The target is a DUF2004 domain-containing protein.

Target sequence: MAIEHDFFGLIDETASGGLVWGDTVELADQSVELELRAEKQSLVTEDALDAAAALIQRLDGFDARARDALIAELSLRQSAATSYIDEHVDRMGETLLDLLVYNSGDIAIDVLRSLQLLRIVIRPGTTDEEEVFATFDYAIDAEETDTVLTVSFDARGDVVAVETQS

Starting minibinder: SPASFTPAERERSRRFLRILFPYIPPSKARILEQLKEIARRALEGEISGEQAVREIDEYEGYLSDLEGFVLRLLKQYLRRGDQ

Computed backbone of the complex, before any changes:
């Protein structure tokens, strides 16, 4: 059975009794894949769908917040962000420099600022405010890597994790 | 045996070094001049890529962890002259 929402329209039921919805949006001239997904439709409230809609309507603000969290990771020696940079220096060598769109005088900052937002997954079926509500996946080169740097938000819109995902 | 770079690799080297070397801060200009000389010797075939890497390794202790990416990128590039 599908759910209807003022912003999303019809949200389809999966074969396993969950929900799925998807779209593509433009942000700063880049296409971003959006997915709304829940494992159990019964856990999805109207308020959670309203929060998901609000996130999508304020996407530029959430993207900026996620990017601030990525930059903040540089103060940590063994963070996901520094590990992402380290791996891509090793794997790409000089071709990494061809992907940079900034020149701050710091390679680590320039890499993080040059990341592309690829996709967002929103999980409105969470029942705890501290659980991951949305993930934003970033990569330096969308066409040549399966490894992404993921920023996770809780339902209140706070960043709760930065992780490398494969 | 000295490093060997194709004409295409030498052209790419000029672009690469112009992008890379500015990441060494002005306060470390003496180190930068040494790195430029090591790179020149490898690109002109006076030393091997392996020898260039050994000489560059002498400077790792003088750079911050984030500046160390510059040395890693330079070493990776110069090693290709041995392949």
């Amino acid at each position: 059975m599908a759910i209807e929402h003022d912003f999303f329209g019809l949200i389809d039921e999966t074969a396993s009794g969950g929900l799925v919805w998807g779209d593509t949006v433009e942000l700063a001239d880049q296409s971003v894949e959006l997915e709304l997904r829940a494992e159990k439709q019964s856990l999805v409230t109207e308020d959670a769908l309203d929060a998901a809609a609000a996130l999508i309507q304020r996407l530029d603000g959430f993207d900026a917040r996620a990017r601030d969290a990525l930059i903040a990771e540089l103060s940590l020696r063994q963070s996901a962000a520094t590990s992402y940079i380290d791996e891509h220096v090793d794997r790409m060598g000089e071709t990494l420099l061809d992907l940079l769109v900034y020149n701050s005088g710091d390679i680590a900052i320039d890499v993080l600022r040059s990341l592309q937002l690829l996709r967002i997954v929103i999980r409105p079926g969470t029942t705890d405010e501290e659980e991951v509500f949305a993930t934003f996946d970033y990569a330096i080169d969308a066409e040549e890597t399966d490894t992404v740097l993921t920023v996770s938000f809780d339902a209140r819109g706070d960043v709760v994790a930065v992780e490398t995902q494969s | 045996s000295p490093a060997s770079f194709t004409p295409a690799e030498r052209e790419r080297s000029r672009r690469f070094l112009r992008i890379l070397f500015p990441y060494i801060p002005p306060s470390k200009a003496r180190i930068l001049e040494q790195l430029k000389e090591i790179a020149r010797r490898a690109l002109e075939g006076e030393i091997s890529g392996e020898q260039a890497v050994r000489e560059i390794d002498e400077y790792e202790g003088y750079l911050s962890d984030l500046e160390g990416f510059v040395l890693r990128l330079l070493k990776q590039y110069l090693r290709r002259g041995d392949q």

The structures and binding effects described here are plausible, but all are computed predictions, and none has been measured.

Is R80H likely to strengthen binding? In the starting binder, our first working design, R80 sits on helix 4 and forms a salt bridge with target E94.

Result: No, it probably weakens it. The variant has no reliable bound position. Histidine is shorter and mostly uncharged, so it may fail to keep the bridge.

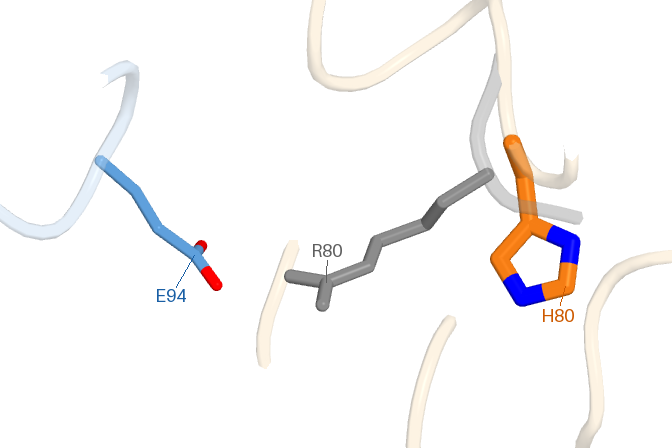
R80H beside target E94, with the old side chain gray, the new one orange and target residues blue. Dashes in these pictures mark polar contacts in a single prediction; only those that persist from model to model count as bonds in the text.

Do F16K and R72M together loosen or tighten the binder's grip? F16, on helix 1, rests against target E94 and L97. R72, on helix 4, forms salt bridges with target D86 and D90, hydrogen-bonds to the D86 backbone and touches V89.

Result: They are predicted to loosen it. No convincing complex emerges. Lost aromatic packing, lost charge pairing or both could be responsible.

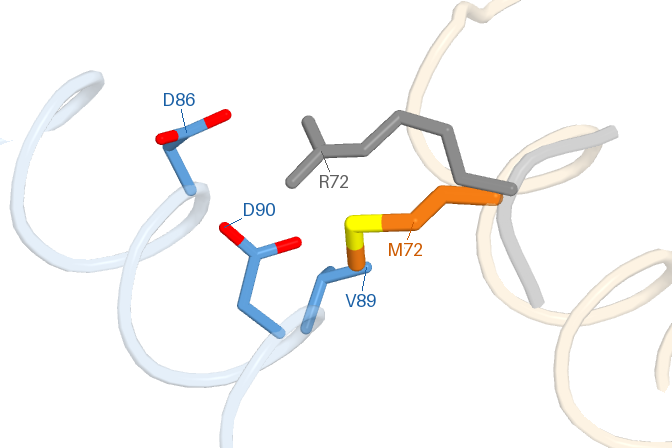
R72M, overlaid on the working design's pose, with target D86, V89 and D90.

Do R15G and Y77F leave binding intact? R15, on helix 1, pairs with target D98, while Y77, on helix 4, leans on target E94.

Result: No, they impair predicted binding. The binder's placement becomes uncertain. Glycine removes a charge and may loosen the helix, but this design cannot separate that from the loss of tyrosine's hydroxyl.

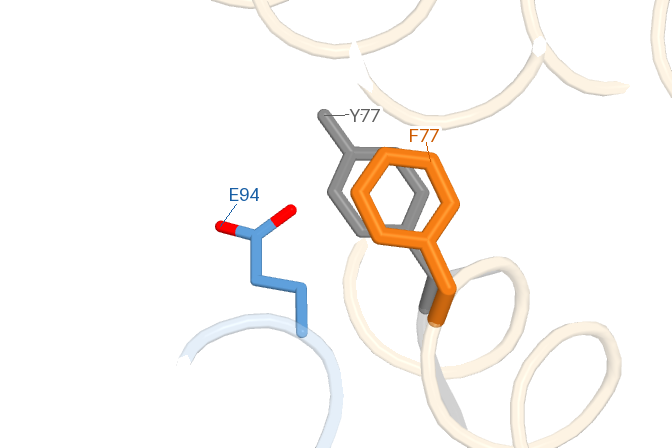
Y77F next to target E94.

Suppose L66S is introduced on helix 4, where leucine only grazes target D106 and A108. What happens to binding?

Result: It likely improves greatly, and this becomes the working design. S66 hydrogen-bonds to target D106 and the backbone of I107 and A108. A small hydroxyl seems to suit this loop's exposed polar groups, which leucine cannot satisfy.

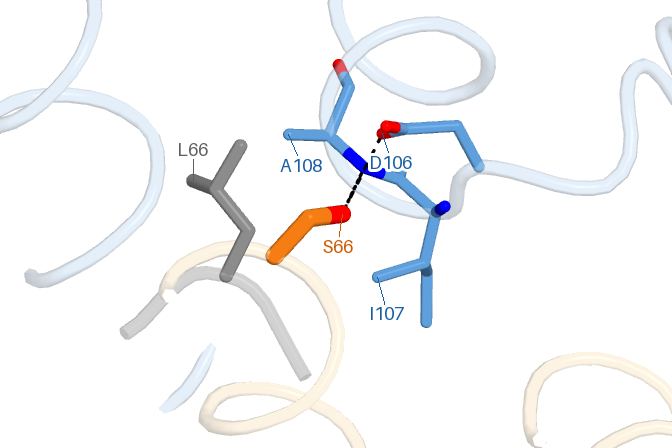
L66S with target D106, I107 and A108.

Does Y77F alone outperform the working design? The binder's tyrosine lies against target E94.

Result: No, it is predicted to underperform. Phenylalanine still touches E94, so the contacts do not explain the loss.

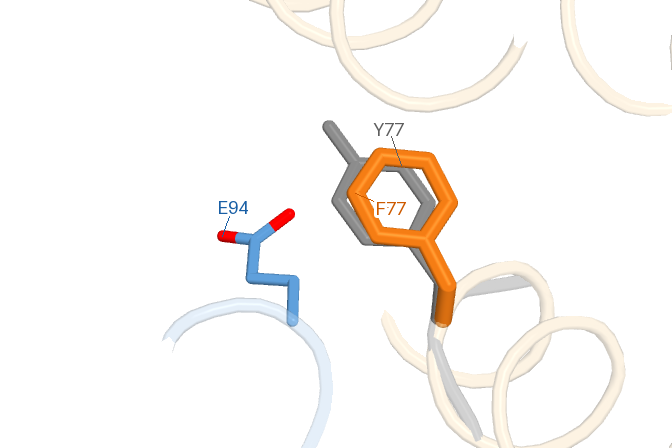
Y77F and target E94.

Are R15K and S66R likely to strengthen binding? R15 has its salt bridge to target D98, and S66 its hydrogen bonds to target D106, I107 and A108.

Result: No, they probably weaken it. K15 finds no lasting partner. R66 touches target L74 and pairs with D106, but the backbone hydrogen bonds are gone. The new salt bridge apparently cannot cover the combined losses.

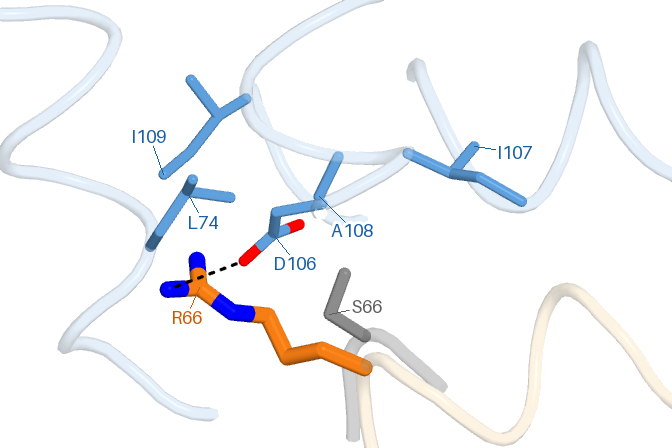
S66R with target L74, D106, I107 and A108.

Do F69I and Y77F together weaken or strengthen the grip? F69, on helix 4, spreads across target I85, D86, V89, I107 and A108, and Y77 meets target E94.

Result: Neither, the predicted grip is essentially unchanged, and the working design stays. I69 reaches only target I107 and A108, while F77 stays against E94. Since Y77F alone does worse, isoleucine may be compensating.

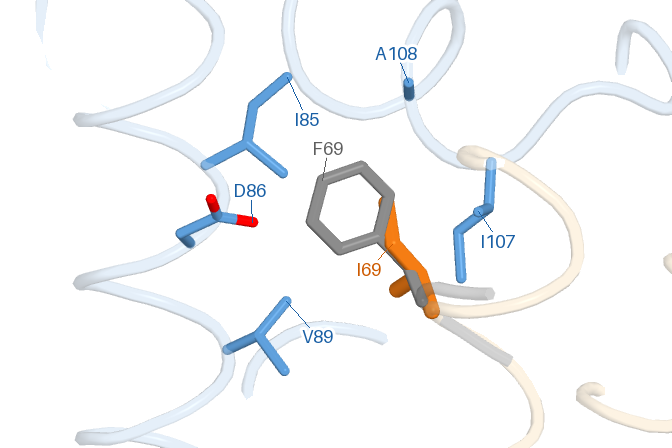
F69I among target I85, D86, V89, I107 and A108.

Does Q76A leave binding intact? Q76, on helix 4, hydrogen-bonds to the backbone of target V89 and D90.

Result: No, it severely impairs predicted binding. No dependable bound arrangement remains. Glutamine's amide may anchor the binder near the end of a target helix, which alanine's methyl group cannot do.

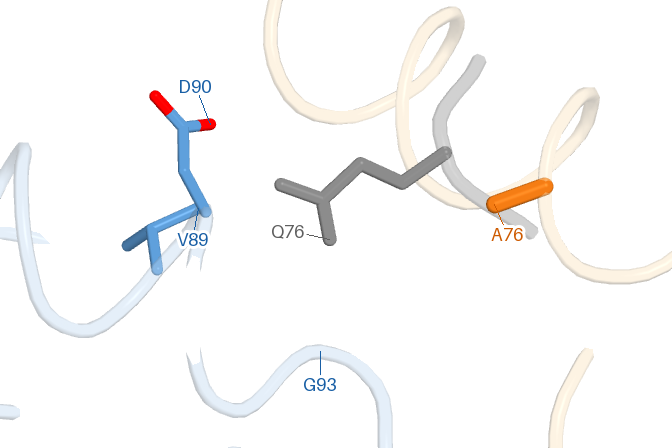
Q76A facing target V89, D90 and G93.

Suppose Y23S and S66R go in together. What happens? Y23, on helix 1, covers target G105, D106, I107 and D110 and hydrogen-bonds to D110, while S66 bonds to the same stretch.

Result: Binding probably weakens sharply. The binder cannot be placed with confidence. Both holds on this loop may fail at once, though neither replacement can be blamed individually.

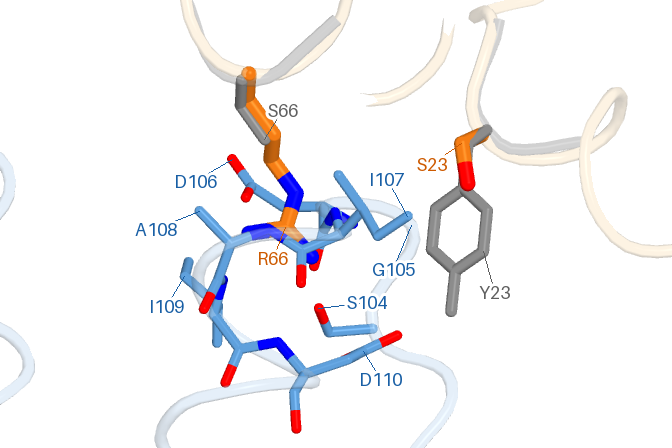
Y23S and S66R, overlaid on the working design's pose, with target S104 through D110.

Does a design with R12K and L73Y outperform the working design? R12, on helix 1, pairs with target E94 and D98. L73, on helix 4, nestles against target V89, G93 and L97.

Result: No, it is predicted to fall far short. Its bound position is unresolved. Tyrosine may crowd the leucine's site, and lysine may bridge the acids less well.

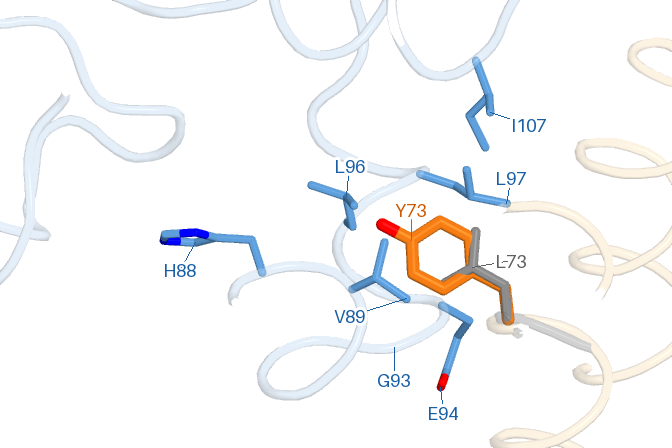
L73Y, overlaid on the working design's pose, near target V89, G93 and L97.

Is I19R likely to strengthen binding? I19, on helix 1, touches target L97.

Result: Yes, likely, and R19 joins S66 in the working design. Arginine keeps the L97 contact, hydrogen-bonds to its backbone and forms a salt bridge with target D98, although binder F69 loses touch with target I107. A polar side chain may suit this acidic edge better than a purely greasy one.

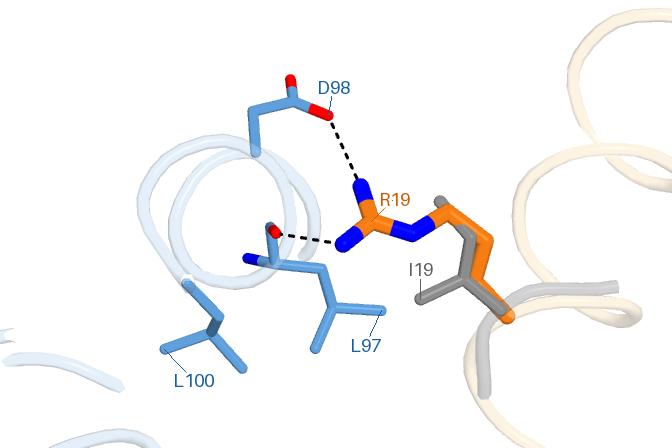
I19R with target L97, D98 and L100.

Do D65W and F69I loosen or tighten the grip? D65, on helix 4, has no consistent partner in the working design, and F69 lies on target I85, D86, V89 and A108.

Result: They are predicted to tighten it, and both are carried forward. W65 covers target L74, T82, I85, D86 and A108 and hydrogen-bonds to D86. I69 meets target V89 and I107, and binder L73 picks up target L97. The large ring and smaller isoleucine plausibly share this mostly hydrophobic patch, so the credit goes to the pair.

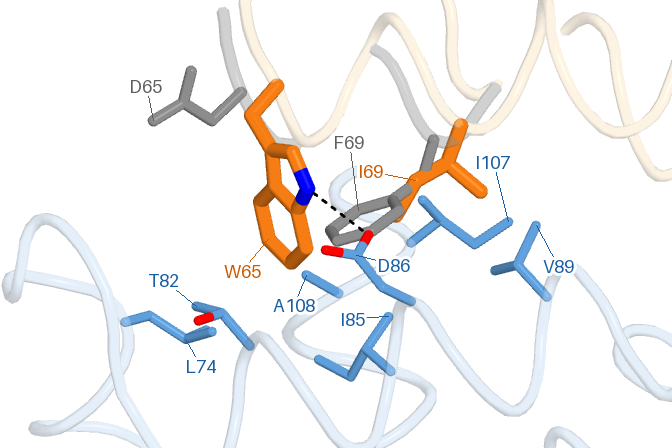
D65W and F69I with target L74, T82, I85, D86, V89, I107 and A108.

Does R19H leave binding intact? R19 now rests on target L97 and pairs with D98.

Result: Yes, predicted binding is essentially untouched, and the working design keeps R19. Histidine only brushes L97, which suggests the salt bridge is dispensable.

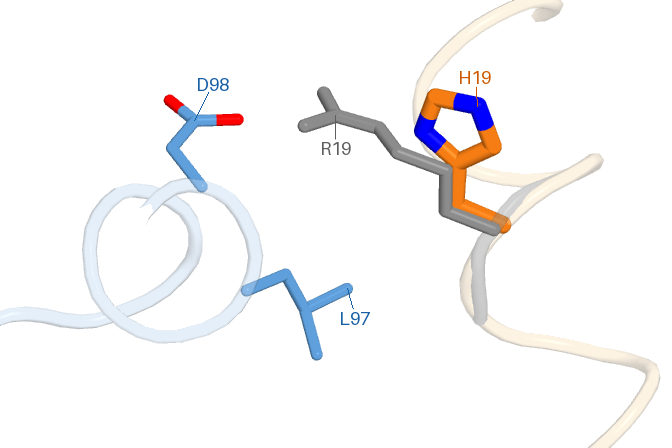
R19H beside target L97 and D98.

Suppose the binder takes on Y23M and Q76G. What happens? Y23 covers the target loop and bonds to D110, while Q76 now hydrogen-bonds to the backbone of target G93.

Result: Binding probably weakens. M23 touches target L97 and I107, and G76 makes no stable contact. Both positions give up hydrogen bonding, and either could account for the decline.

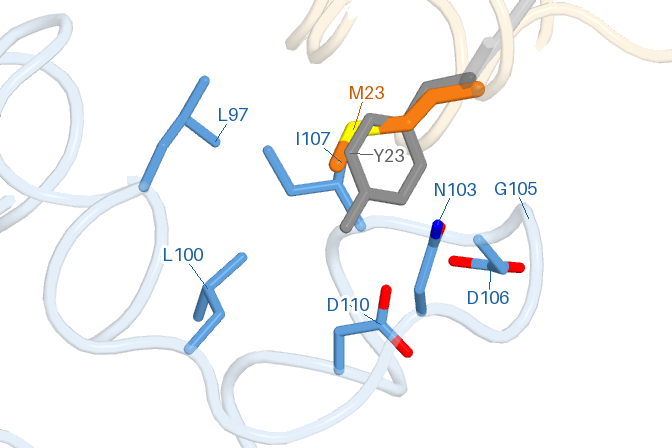
Y23M near target L97, G105, D106, I107 and D110.

Does the Y23H variant outperform the working design? Here only the tyrosine lying over target G105, D106, I107 and D110 changes.

Result: No, it is expected to underperform. H23 still hydrogen-bonds to target D110 and touches N103 and I107, but leaves G105 and D106. Tyrosine's longer reach across the loop seems to matter beyond the hydrogen bond.

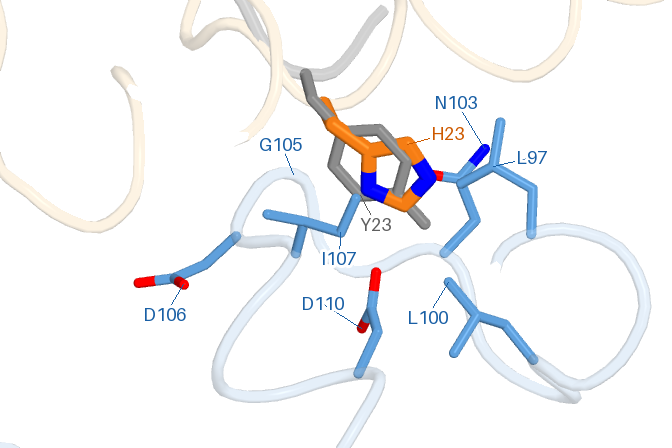
Y23H near target N103, G105, D106, I107 and D110.

Is R19N likely to strengthen binding? It replaces the arginine that touches target L97 and pairs with D98.

Result: No, it is probably neutral, so R19 stays. Asparagine retains the L97 contact without the salt bridge, again suggesting that positive charge is optional here.

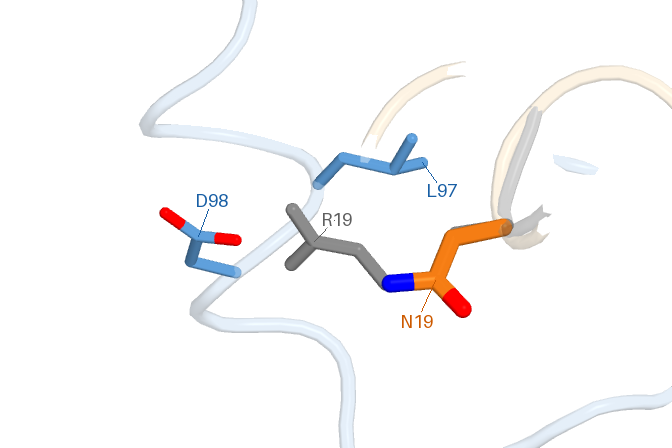
R19N beside target L97 and D98.

Does L73W weaken or strengthen the grip? The binder's leucine sits against target V89, G93 and L97.

Result: It is predicted to weaken it greatly. W73 adds target L96 and I107 and hydrogen-bonds to the V89 backbone, and binder Y77 gains a hydrogen bond to target E94. However, binder L20 loses target L97, Y23 its packing against D110, and R80 its bridge to E94. The bulky ring probably wedges the surrounding interface out of place.

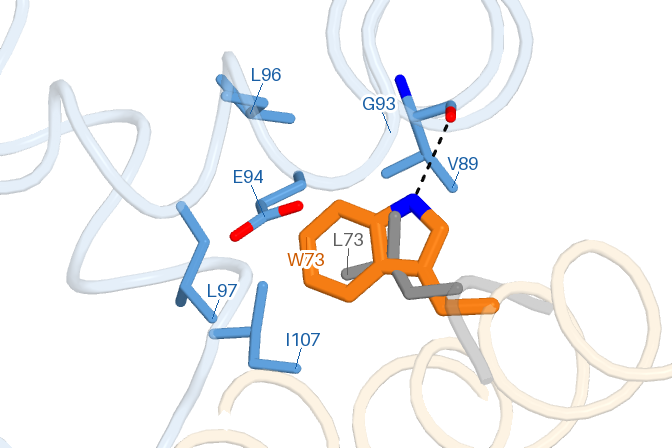
L73W among target V89, G93, E94, L96, L97 and I107.

Does S66L, a return to the starting residue, leave binding intact? S66 currently hydrogen-bonds to target D106.

Result: No, it impairs predicted binding. Leucine lies against target D106 and A108, but that apparently cannot replace serine's hydrogen bonding.

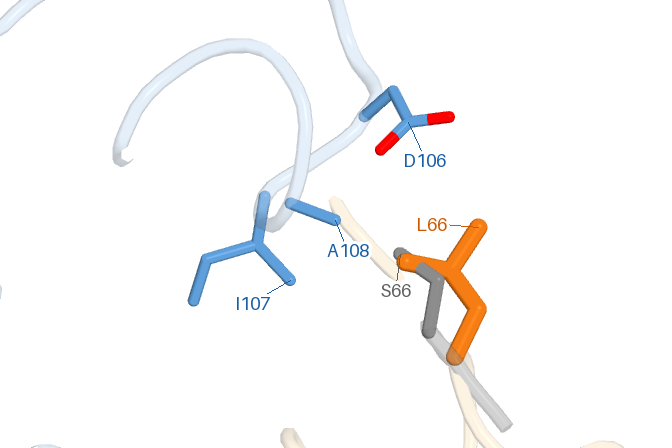
S66L with target D106, I107 and A108.

The best design overall carries I19R, D65W, L66S and F69I. Its interface is confidently modelled, and it is predicted to bind far better than the start.

Final sequence: SPASFTPAERERSRRFLRRLFPYIPPSKARILEQLKEIARRALEGEISGEQAVREIDEYEGYLSWSEGIVLRLLKQYLRRGDQ

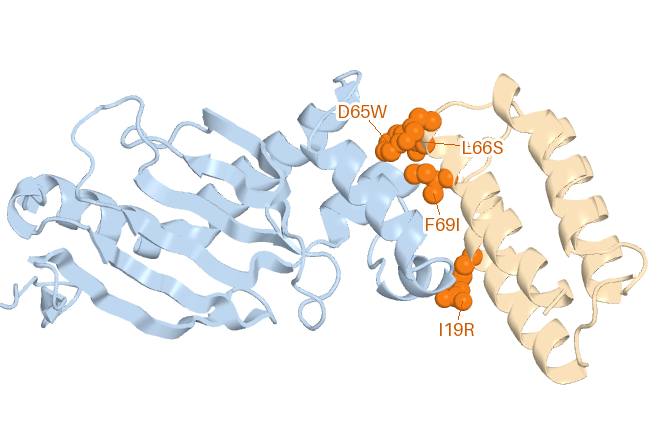
The final complex, with the target pale blue, the binder pale orange and side chains that differ from the start as orange spheres.

The predictions favor a binder whose helices 1 and 4 combine well-fitted hydrophobic packing with specific hydrogen bonds. On helix 4, they favor a small polar serine at 66 for target D106, glutamine at 76 for the target backbone, leucine at 73 against target G93, and tyrosine at 77. Tryptophan at 65 with isoleucine at 69 covers the patch around target I85 and V89. Binder R72 and R80 complement the target's acids, although R72 is never tested alone.

On helix 1, they favor tyrosine at 23 across the target loop. Binder F16 and L20 pack against target L97, while position 19 accepts arginine, histidine or asparagine about equally.

The changes to avoid, by these predictions, are large aromatics at 73, leucine or probably arginine at 66, and shorter side chains at 23, 76 or 80. Extra contacts at one position are a poor trade if they disturb the fit around it.